Substitutions in an antibody Fv modelled against a TonB C-terminal domain protein

The starting design was an antibody Fv of 223 residues, modelled against a TonB C-terminal domain-containing protein from Gammaproteobacteria. It sat on an arginine-rich loop and the adjoining helix of the target. Every structure and effect on binding described here came from computation rather than experiment.

Target sequence: MMIELVLASTLVSFVNTEMYEVDSCIGEKFALIEAENPQWPIHSERFIGVGYVDFMVIVNSEGKVVEHQISRSQPRRIFDRQSLRALKKWKFNPSKHAERCFDVTFKYDSEKFE

Starting design: VH: QVQLQESGPGLVKPSETLSLTCTVSGFSISDSEWHWVRQAPGKGLEWLGVIFDLKTTEYNTPFTSRLTISVDTSKNQFSLKLSSVTAADTAVYYCARDDDTVPDHWGQGTLVTVSS VL: EIVLTQSPDFQSVTPKEKVTITCRASQSVNSILHWYQQKPDQSPKLLIKHASTLESGIPSRFSGSGSGTDFTLTINSLEAEDAATYYCQQGNSYQATFGQGTKLEIK

Backbone model:
């Protein structure tokens, strides 16, 4: 399936790219207004393989991430900081709901980050 | 320029709660990860726990039932509480800033003695 | 838990000699392994970060190498002021651990 994640006016049920996946915790439609890819951590440039960081996030009515929790990461810790730095710059579509939940996964693959 | 200073009572009675505060200056407590480490007299360094993201904690396994680490952003401080102490908890307690996986700045340490 | 085992526990060394201290991890810590120096009644002082990066202000006679599970701290020409206890520490997980320490004495 090709993901059509370009327009702020288009609401979708999930987003899947090479660098991240996003889904509403309860399956509501949403749009990413701004999304930033994570960067490879400088002190782990010798890591070979794949990794990920899974977040559960709460987004406010303006579409800003206001709470987050790392639910799982592998390897533990290494990718967490860069993932969080990217996540904090994301913006979702505005909504009347003040506490929307999203599952966000950042993906790391040493063969693809070059 | 980052400075850390431990403070708290130097003497604690057995079975009570050891409580220490680390005051951070020269850097915002919101922007790093913060460790507590201790060292019993004549012994090596023992990691106790870390707080990151202001509220998420990881504790050394033997301490999970007794240890609480917390942050007060308004005072730029983080704290340690260790409950049900015994003489084995007598140690110098250090706080440290972790930047990018590295505890690179340490307080000078404060001796806490557990004695009746 | 990632266990770090240092070797040796203790070494008495003549000035200007080369000193090698090893740290072995029970599982891979990638390059997230740091070395500290601690003198009596002082806080630990960071020497080497991320296996091989010399911390600012540390003399160049100190160096670090290794990755994965086997790491080495080297002091190429020992000075009297280097008498101290040395610790390795891994930060590969939030469950940080320290090695048991290596005490170096002069003569």
């Amino acid at each position: 399936m090709m993901i059509e994640l370009v327009l702020a006016s288009t609401l979708v049920s999930f987003v899947n790219t090479e660098m991240y996946e996003v889904d509403s915790c309860i399956g509501e439609k949403f749009a990413l207004i701004e999304a930033e890819n994570p960067q490879w951590p400088i002190h782990s440039e010798r890591f070979i393989g794949v990794g990920y960081v899974d977040f559960m996030v709460i987004v406010n009515s303006e579409g800003k991430v206001v709470e987050h929790q790392i639910s799982r990461s592998q390897p533990r810790r290494i990718f967490d900081r860069q993932s969080l730095r990217a996540l904090k710059k994301w913006k979702f579509n505005p909504s009347k709901h003040a506490e929307r939940c999203f599952d966000v996964t950042f993906k790391y693959d040493s063969e693809k980050f070059e | 320029q980052v400075q850390l200073q431990e403070s708290g009572p130097g003497l604690v009675k057995p079975s009570e709660t050891l409580s220490l505060t680390c005051t951070v200056s020269g850097f915002s407590i919101s922007d790093s990860e913060w460790h507590w480490v201790r060292q019993a007299p004549g012994k090596g360094l023992e990691w106790l726990g870390v707080i990151f993201d202001l509220k998420t904690t990881e504790y050394n396994t033997p301490f999970t039932s007794r240890l609480t680490i917390s942050v007060d952003t308004s005072k730029n401080q983080f704290s340690l509480k260790l409950s049900s102490v015994t003489a084995a908890d007598t140690a110098v307690y250090y706080c440290a800033r972790d930047d990018d996986t590295v505890p690179d700045h340490w307080g000078q340490g404060t001796l806490v003695t557990v004695s009746s | 838990e990632i266990v770090l085992t240092q070797s040796p526990d203790f070494q008495s060394v003549t000035p200007k000699e080369k000193v090698t201290i090893t740290c072995r991890a029970s599982q891979s810590v990638n390059s997230i392994l740091h070395w500290y120096q601690q003198k009596p009644d002082q806080s630990p002082k960071l020497l080497i970060k991320h296996a091989s990066t010399l911390e600012s202000g540390i003399p160049s006679r100190f160096s670090g190498s290794g990755s994965g599970t086997d790491f080495t701290l080297t002091i190429n020409s020992l000075e009297a002021e280097d008498a101290a206890t040395y610790y390795c520490q891994q930060g590969n997980s939030y469950q940080a651990t320290f090695g048991q320490g290596t005490k170096l004495e002069i003569k």

Residues were numbered sequentially along each chain, not by an antibody scheme. VH met the target mainly through salt bridges: Glu33 and Asp98 paired with target Arg77, Glu58 with target Arg76, and Asp99 with target Arg81. VL Tyr94 lay against target Arg76 and Arg77 and hydrogen-bonded to target Asp80. Target Arg77 also met VH Thr101 and the backbone of VL Gly91. VH Asp100, VL Ile32 and VL His50 gathered around target His43, while VH Asp53 hydrogen-bonded to target His68. Each mutant was made from and compared with the baseline, the best design up to that point.

Following VH D31W and VL N92E, predicted binding to the target was greatly reduced. VH Asp31 had only grazed target Arg81, and VL Asn92 had lain at the edge of target Arg76, Arg77 and Ile78. The mutant could not be placed reliably on the target, and such slight earlier contacts did not explain so large a loss.

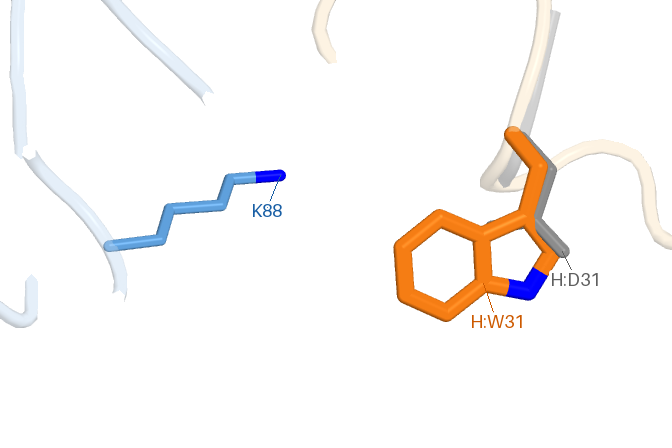
VH D31W near target Lys88, with the old side chain in gray, the new one in orange and the target in blue. These views use one predicted model apiece and draw its polar contacts as dashes; the text follows the consensus of the predictions, so the two can differ.

VH D31A with VH D53L was a probable impairment to binding, and a large one. No dependable model of the complex emerged. A leucine side chain cannot make the hydrogen bond that VH Asp53 had made to target His68, and both substitutions removed negative charge from a binder facing a basic surface. Either effect may have contributed.

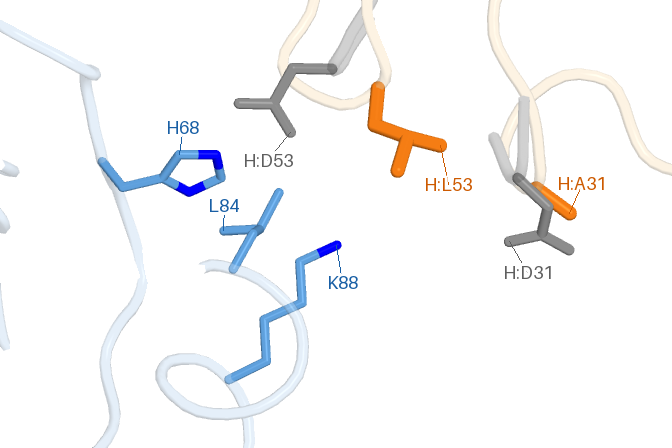
VH D53L and D31A with target His68, Leu84 and Lys88.

VH D31R and VL G91N, when placed in the baseline, shifted predicted binding very unfavorably. The binding geometry became uncertain. Arginine at VH 31 may have been repelled by target Arg81, and adding a side chain at VL 91 may have disturbed the backbone hydrogen bond that glycine had made to target Arg77.

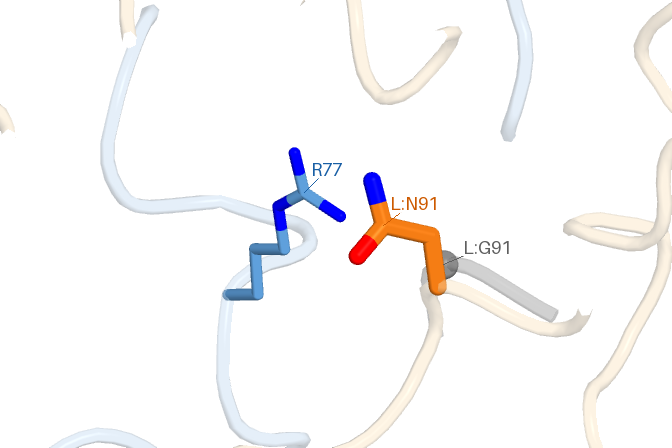
VL G91N beside target Arg77.

Carrying VH D31N and VH E58K, the modelled complex appeared far less stable than the baseline. Its arrangement was unresolved. The charge reversal was the more obvious suspect, since it put a lysine where VH Glu58 had paired with target Arg76. However, each mutant that replaced VH Asp31 had fared badly, so even the conservative asparagine could not be assumed harmless.

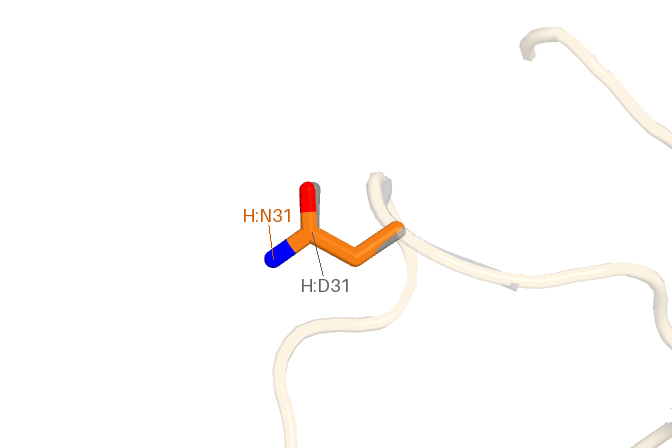
VH D31N, with no target residue near enough to be drawn.

The VH E58D, VL Y94Q mutant was compared with the baseline, and its predicted binding was judged much worse. It had no well-defined position on the target. Aspartate kept the charge at VH 58 but, being one carbon shorter, may not have reached target Arg76. Glutamine at VL 94 could still form hydrogen bonds but lacked the ring that had rested against target Arg76 and Arg77.

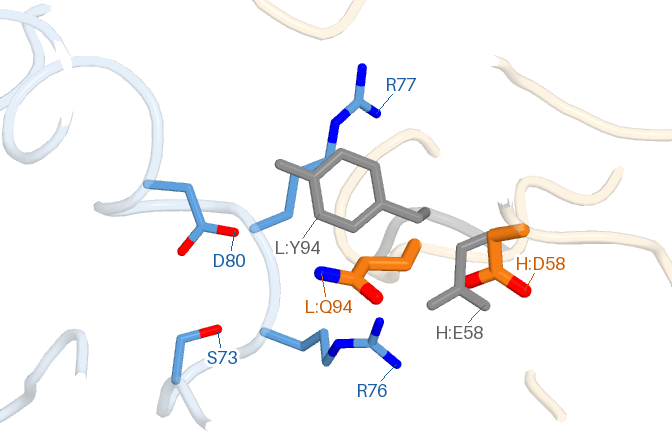
VL Y94Q and VH E58D with target Ser73, Arg76, Arg77 and Asp80.

When VL G91S and VL Y94F were applied, contact with the target was expected to weaken. The new contacts could not be assigned with confidence. Phenylalanine lacks the hydroxyl suited to bonding with target Asp80, and serine may have crowded the approach to target Arg77. The loss was smaller than in the preceding mutants, perhaps because an aromatic ring remained at VL 94.

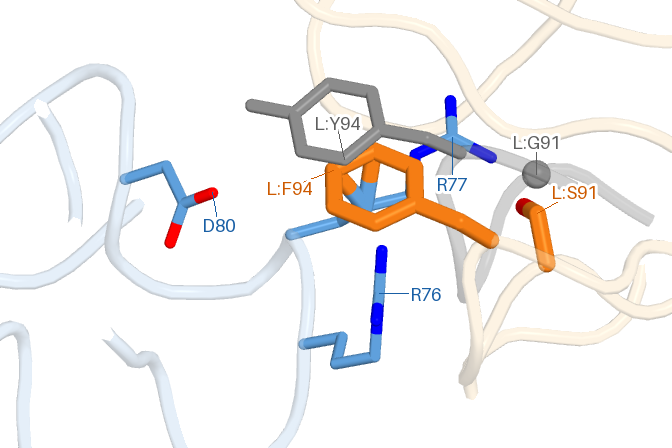
VL Y94F and G91S with target Arg76, Arg77 and Asp80.

Following VH E58I and VH T101D, computed binding fell steeply. Isoleucine could not keep the salt bridge to target Arg76, and aspartate lacked the methyl group of the threonine that had nestled against target Arg77. No trustworthy structure was obtained, but adding an acid near one arginine apparently did not make up for removing the partner of another.

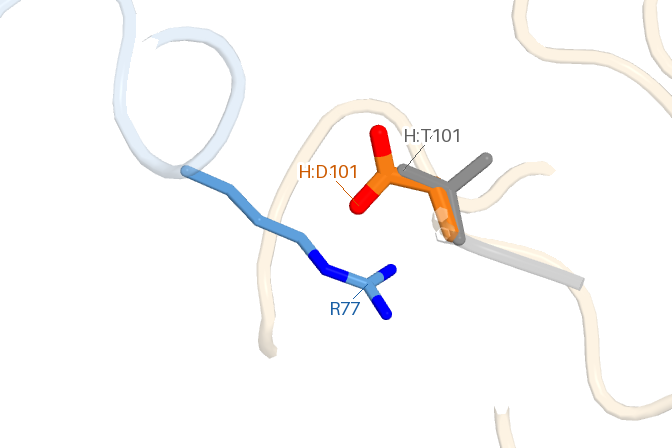
VH T101D beside target Arg77.

VL N30Y with VL N92A was a probable improvement in binding, and this mutant became the baseline. VL Asn30 had only brushed target Phe47 and Ile78, whereas tyrosine packed against both and against target Pro75. Alanine at VL 92 stayed as peripheral as the asparagine. Covering this nonpolar patch with a ring was a plausible source of the gain, although neither substitution was tested alone.

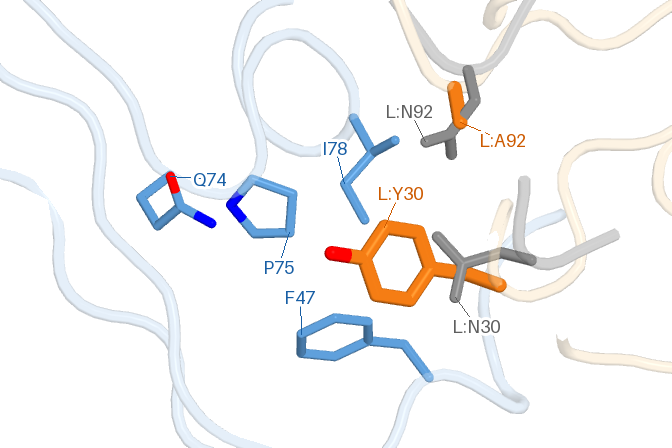
VL N30Y and N92A with target Phe47, Gln74, Pro75 and Ile78.

VL Y30G and VL S93G, when placed in the new baseline, moved predicted binding sharply downward. The Fv no longer had a clear orientation on the target. Glycine removed the ring that had covered target Phe47, Pro75 and Ile78, while VL Ser93 had made little contact. Two added glycines may also have left the VL loops too flexible.

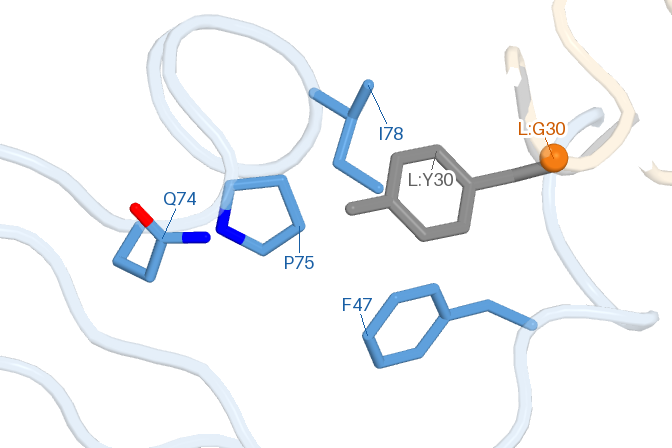
VL Y30G with target Phe47, Gln74, Pro75 and Ile78.

Carrying VL G91Y and VL Y94R, the predicted complex looked much less stable than the baseline. Its geometry was in doubt. Tyrosine may have been too bulky for the place where VL Gly91 approached target Arg77. Arginine at VL 94 might in principle pair with target Asp80, but it also put positive charge where a neutral ring had lain against two target arginines.

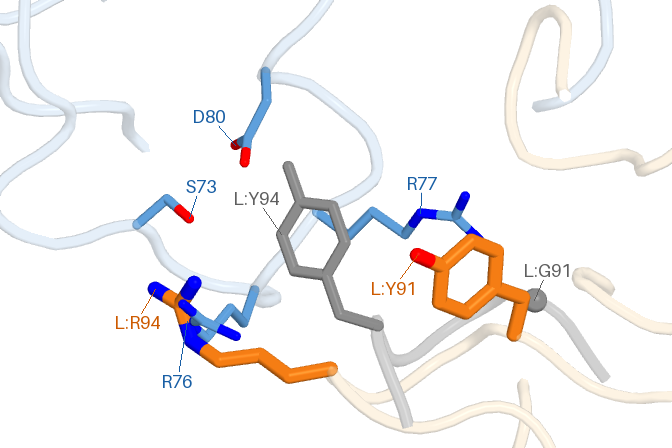
VL Y94R and G91Y with target Ser73, Arg76, Arg77 and Asp80.

The VH D100A, VL Y30N mutant was assessed against the baseline, and its computed binding was worse. In this baseline VH Asp100 only skirted target His43, Arg81 and Arg85, and alanine kept just a faint contact with the histidine. Restoring asparagine at VL 30 gave up the packing on target Phe47, Pro75 and Ile78. That was the clearer structural change, though the lost charge may also have mattered.

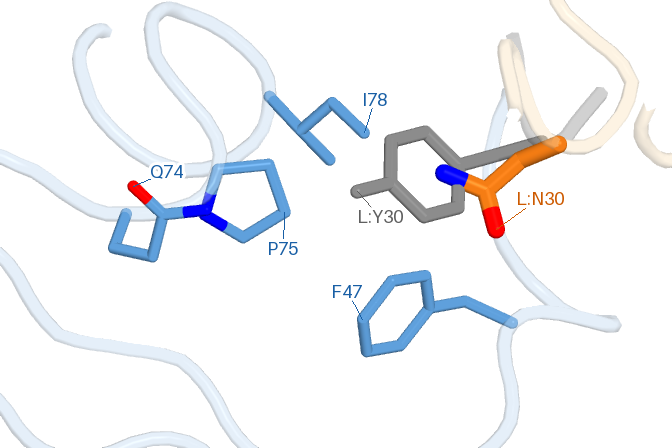
VL Y30N with target Phe47, Gln74, Pro75 and Ile78.

When VH D99T and VL K49V were introduced, the hold on the target was predicted to weaken. VH Asp99 had paired with target Arg85 in this baseline, whereas threonine made only glancing contact with target Ile42, His43 and Arg81. The framework valine at VL 49 fitted more closely against target His43 than lysine had, and VH Asp100 gained a salt bridge to target Arg81. These gains apparently did not offset the loss.

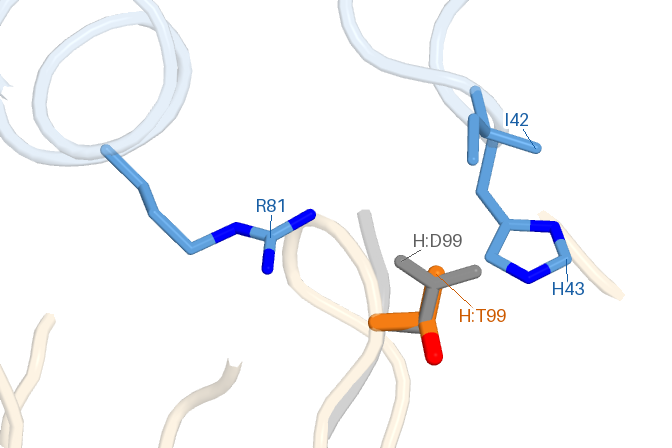
VH D99T with target Ile42, His43 and Arg81.

Following VH D31Y and VH D100N, modelled binding was severely reduced. No convincing bound arrangement was found. Both aspartates had made only marginal contacts, which did not account for the result. Their charges may have attracted target Arg81 and Arg85 from a distance, or tyrosine may have fitted poorly at VH 31.

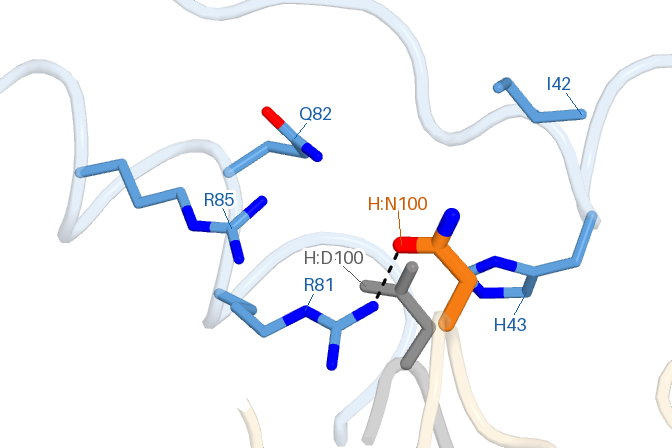
VH D100N with target Ile42, His43, Arg81, Gln82 and Arg85.

VH D99T with VL Y94R amounted to a large probable impairment of binding. The mutant, which could not be positioned with confidence, lacked both the partner of target Arg85 and the ring against target Arg76 and Arg77. VH D99T had cost less alongside VL K49V, which suggested, without isolating it, a substantial penalty for arginine at VL 94.

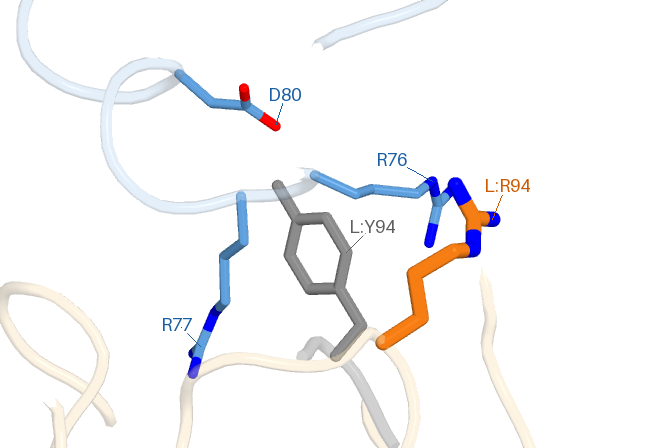
VL Y94R with target Arg76, Arg77 and Asp80.

VH E58N and VH T101E, when placed in the baseline, shifted expected binding strongly for the worse. The resulting structure was too uncertain to interpret. Neutral asparagine could not form the salt bridge to target Arg76. Glutamate at VH 101 may have crowded target Arg77, which already had acidic partners in VH Glu33 and Asp98.

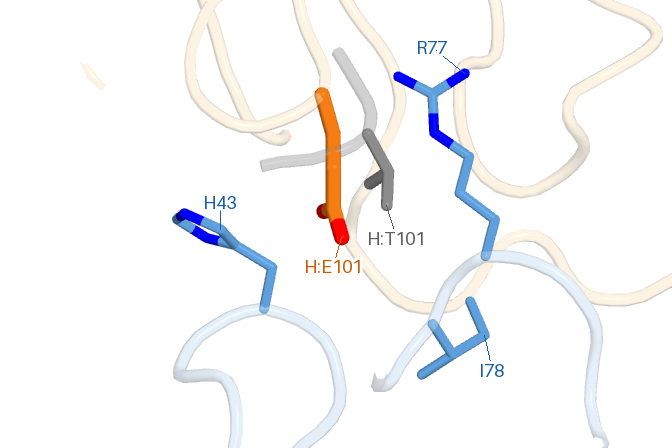
VH T101E with target His43, Arg77 and Ile78.

Carrying VH F52I and VL S93E, the modelled complex appeared more stable than the baseline, and both substitutions were kept. VH Phe52 had made no consistent contact, and isoleucine just reached target Arg76. VL Glu93, like the serine before it, only brushed target Arg77. Nearby, VH Lys55 packed against target Gln69 and VH Thr56 hydrogen-bonded to it, while VH Asp53 lost its bond to target His68. The gain may have come from a resettling of this VH loop or from added negative charge near the arginines.

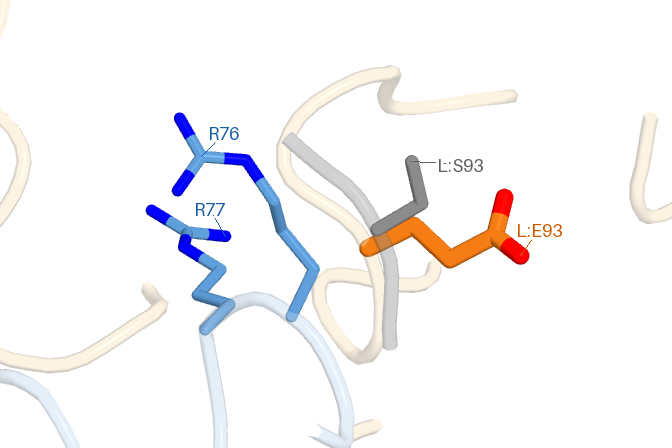
VL S93E with target Arg76 and Arg77.

The VH E33F, VH D100N mutant was set against this baseline, and its predicted binding was judged far worse. VH Glu33 had bridged target Arg77 and Arg81, whereas phenylalanine merely lay against the latter. VH Asp100 had by now hydrogen-bonded to target His43, packed against target Arg81 and paired with target Arg85, and asparagine kept only a slight contact with that Arg81. The contacts with target Gln69 also disappeared. New backbone hydrogen bonds from VH Asp98 and Thr101 seemed a poor exchange for the salt bridges.

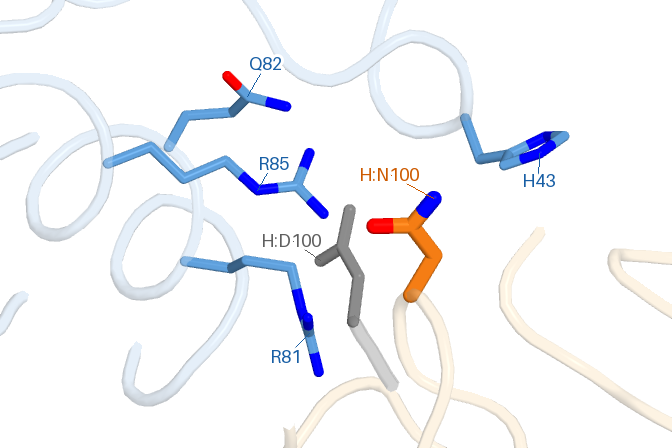
VH D100N with target His43, Arg81, Gln82 and Arg85.

When VH S32F and VL Y30Q were applied, contact with the target was expected to strengthen, and the mutant became the baseline. The substituted side chains did not explain this. Phenylalanine at VH 32 hardly met target Arg81, as had been true of serine, and glutamine at VL 30 only skimmed target Ser44, Phe47 and Ile78, where tyrosine had packed. Elsewhere, VH Ser30 and Ile52 gained backbone hydrogen bonds to target Lys88 and Arg81, respectively, and VH Glu33 packed against target Arg81. The contacts with target Gln69 were lost, as was a backbone bond between VL Ser31 and target His43. The Fv may have settled closer to the target helix.

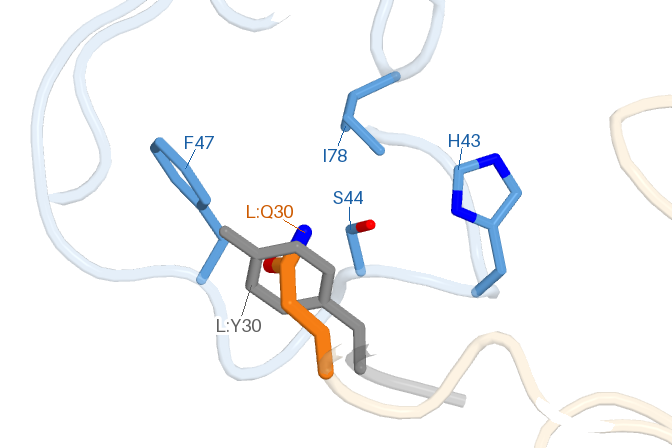
VL Y30Q with target His43, Ser44, Phe47 and Ile78.

This mutant was the best design overall, with a confidently modelled interface and predicted binding far better than that of the start. It differed from the start by VH S32F and F52I and by VL N30Q, N92A and S93E.

Final design: VH: QVQLQESGPGLVKPSETLSLTCTVSGFSISDFEWHWVRQAPGKGLEWLGVIIDLKTTEYNTPFTSRLTISVDTSKNQFSLKLSSVTAADTAVYYCARDDDTVPDHWGQGTLVTVSS VL: EIVLTQSPDFQSVTPKEKVTITCRASQSVQSILHWYQQKPDQSPKLLIKHASTLESGIPSRFSGSGSGTDFTLTINSLEAEDAATYYCQQGAEYQATFGQGTKLEIK

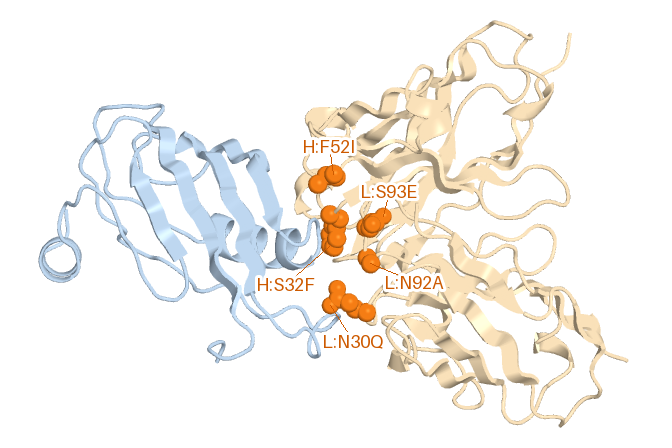
The whole final complex, with the target in pale blue, the binder in pale orange and the side chains that differ from the start as orange spheres.

Taken together, the predictions favored a binder that met the target's basic residues with well-placed acids: VH Glu33 for target Arg77 and Arg81, VH Asp98 for target Arg77, VH Glu58 for target Arg76, and VH Asp31 for target Lys88. VH Lys55 made the opposite pairing with target Glu67. Around the arginine loop, they favored a hydroxyl-bearing ring at VL Tyr94, glycine at VL 91 and a small neutral threonine at VH 101. Target His43 was held by packing from VH Thr101, VL Ile32 and VL His50 and by a hydrogen bond from VH Asp100, which also bonded to target Gln82.

The predicted gains came from positions at the rim of this core, where VL 30 accommodated either tyrosine or glutamine. The predictions disfavored mutants that removed or shortened the VH interface acids, including Asp53 and Asp99, replaced VL Tyr94, enlarged VL Gly91, put an acid at VH 101 or added glycines to the VL loops. Because every mutant carried two substitutions, each of these preferences remained an inference from paired changes.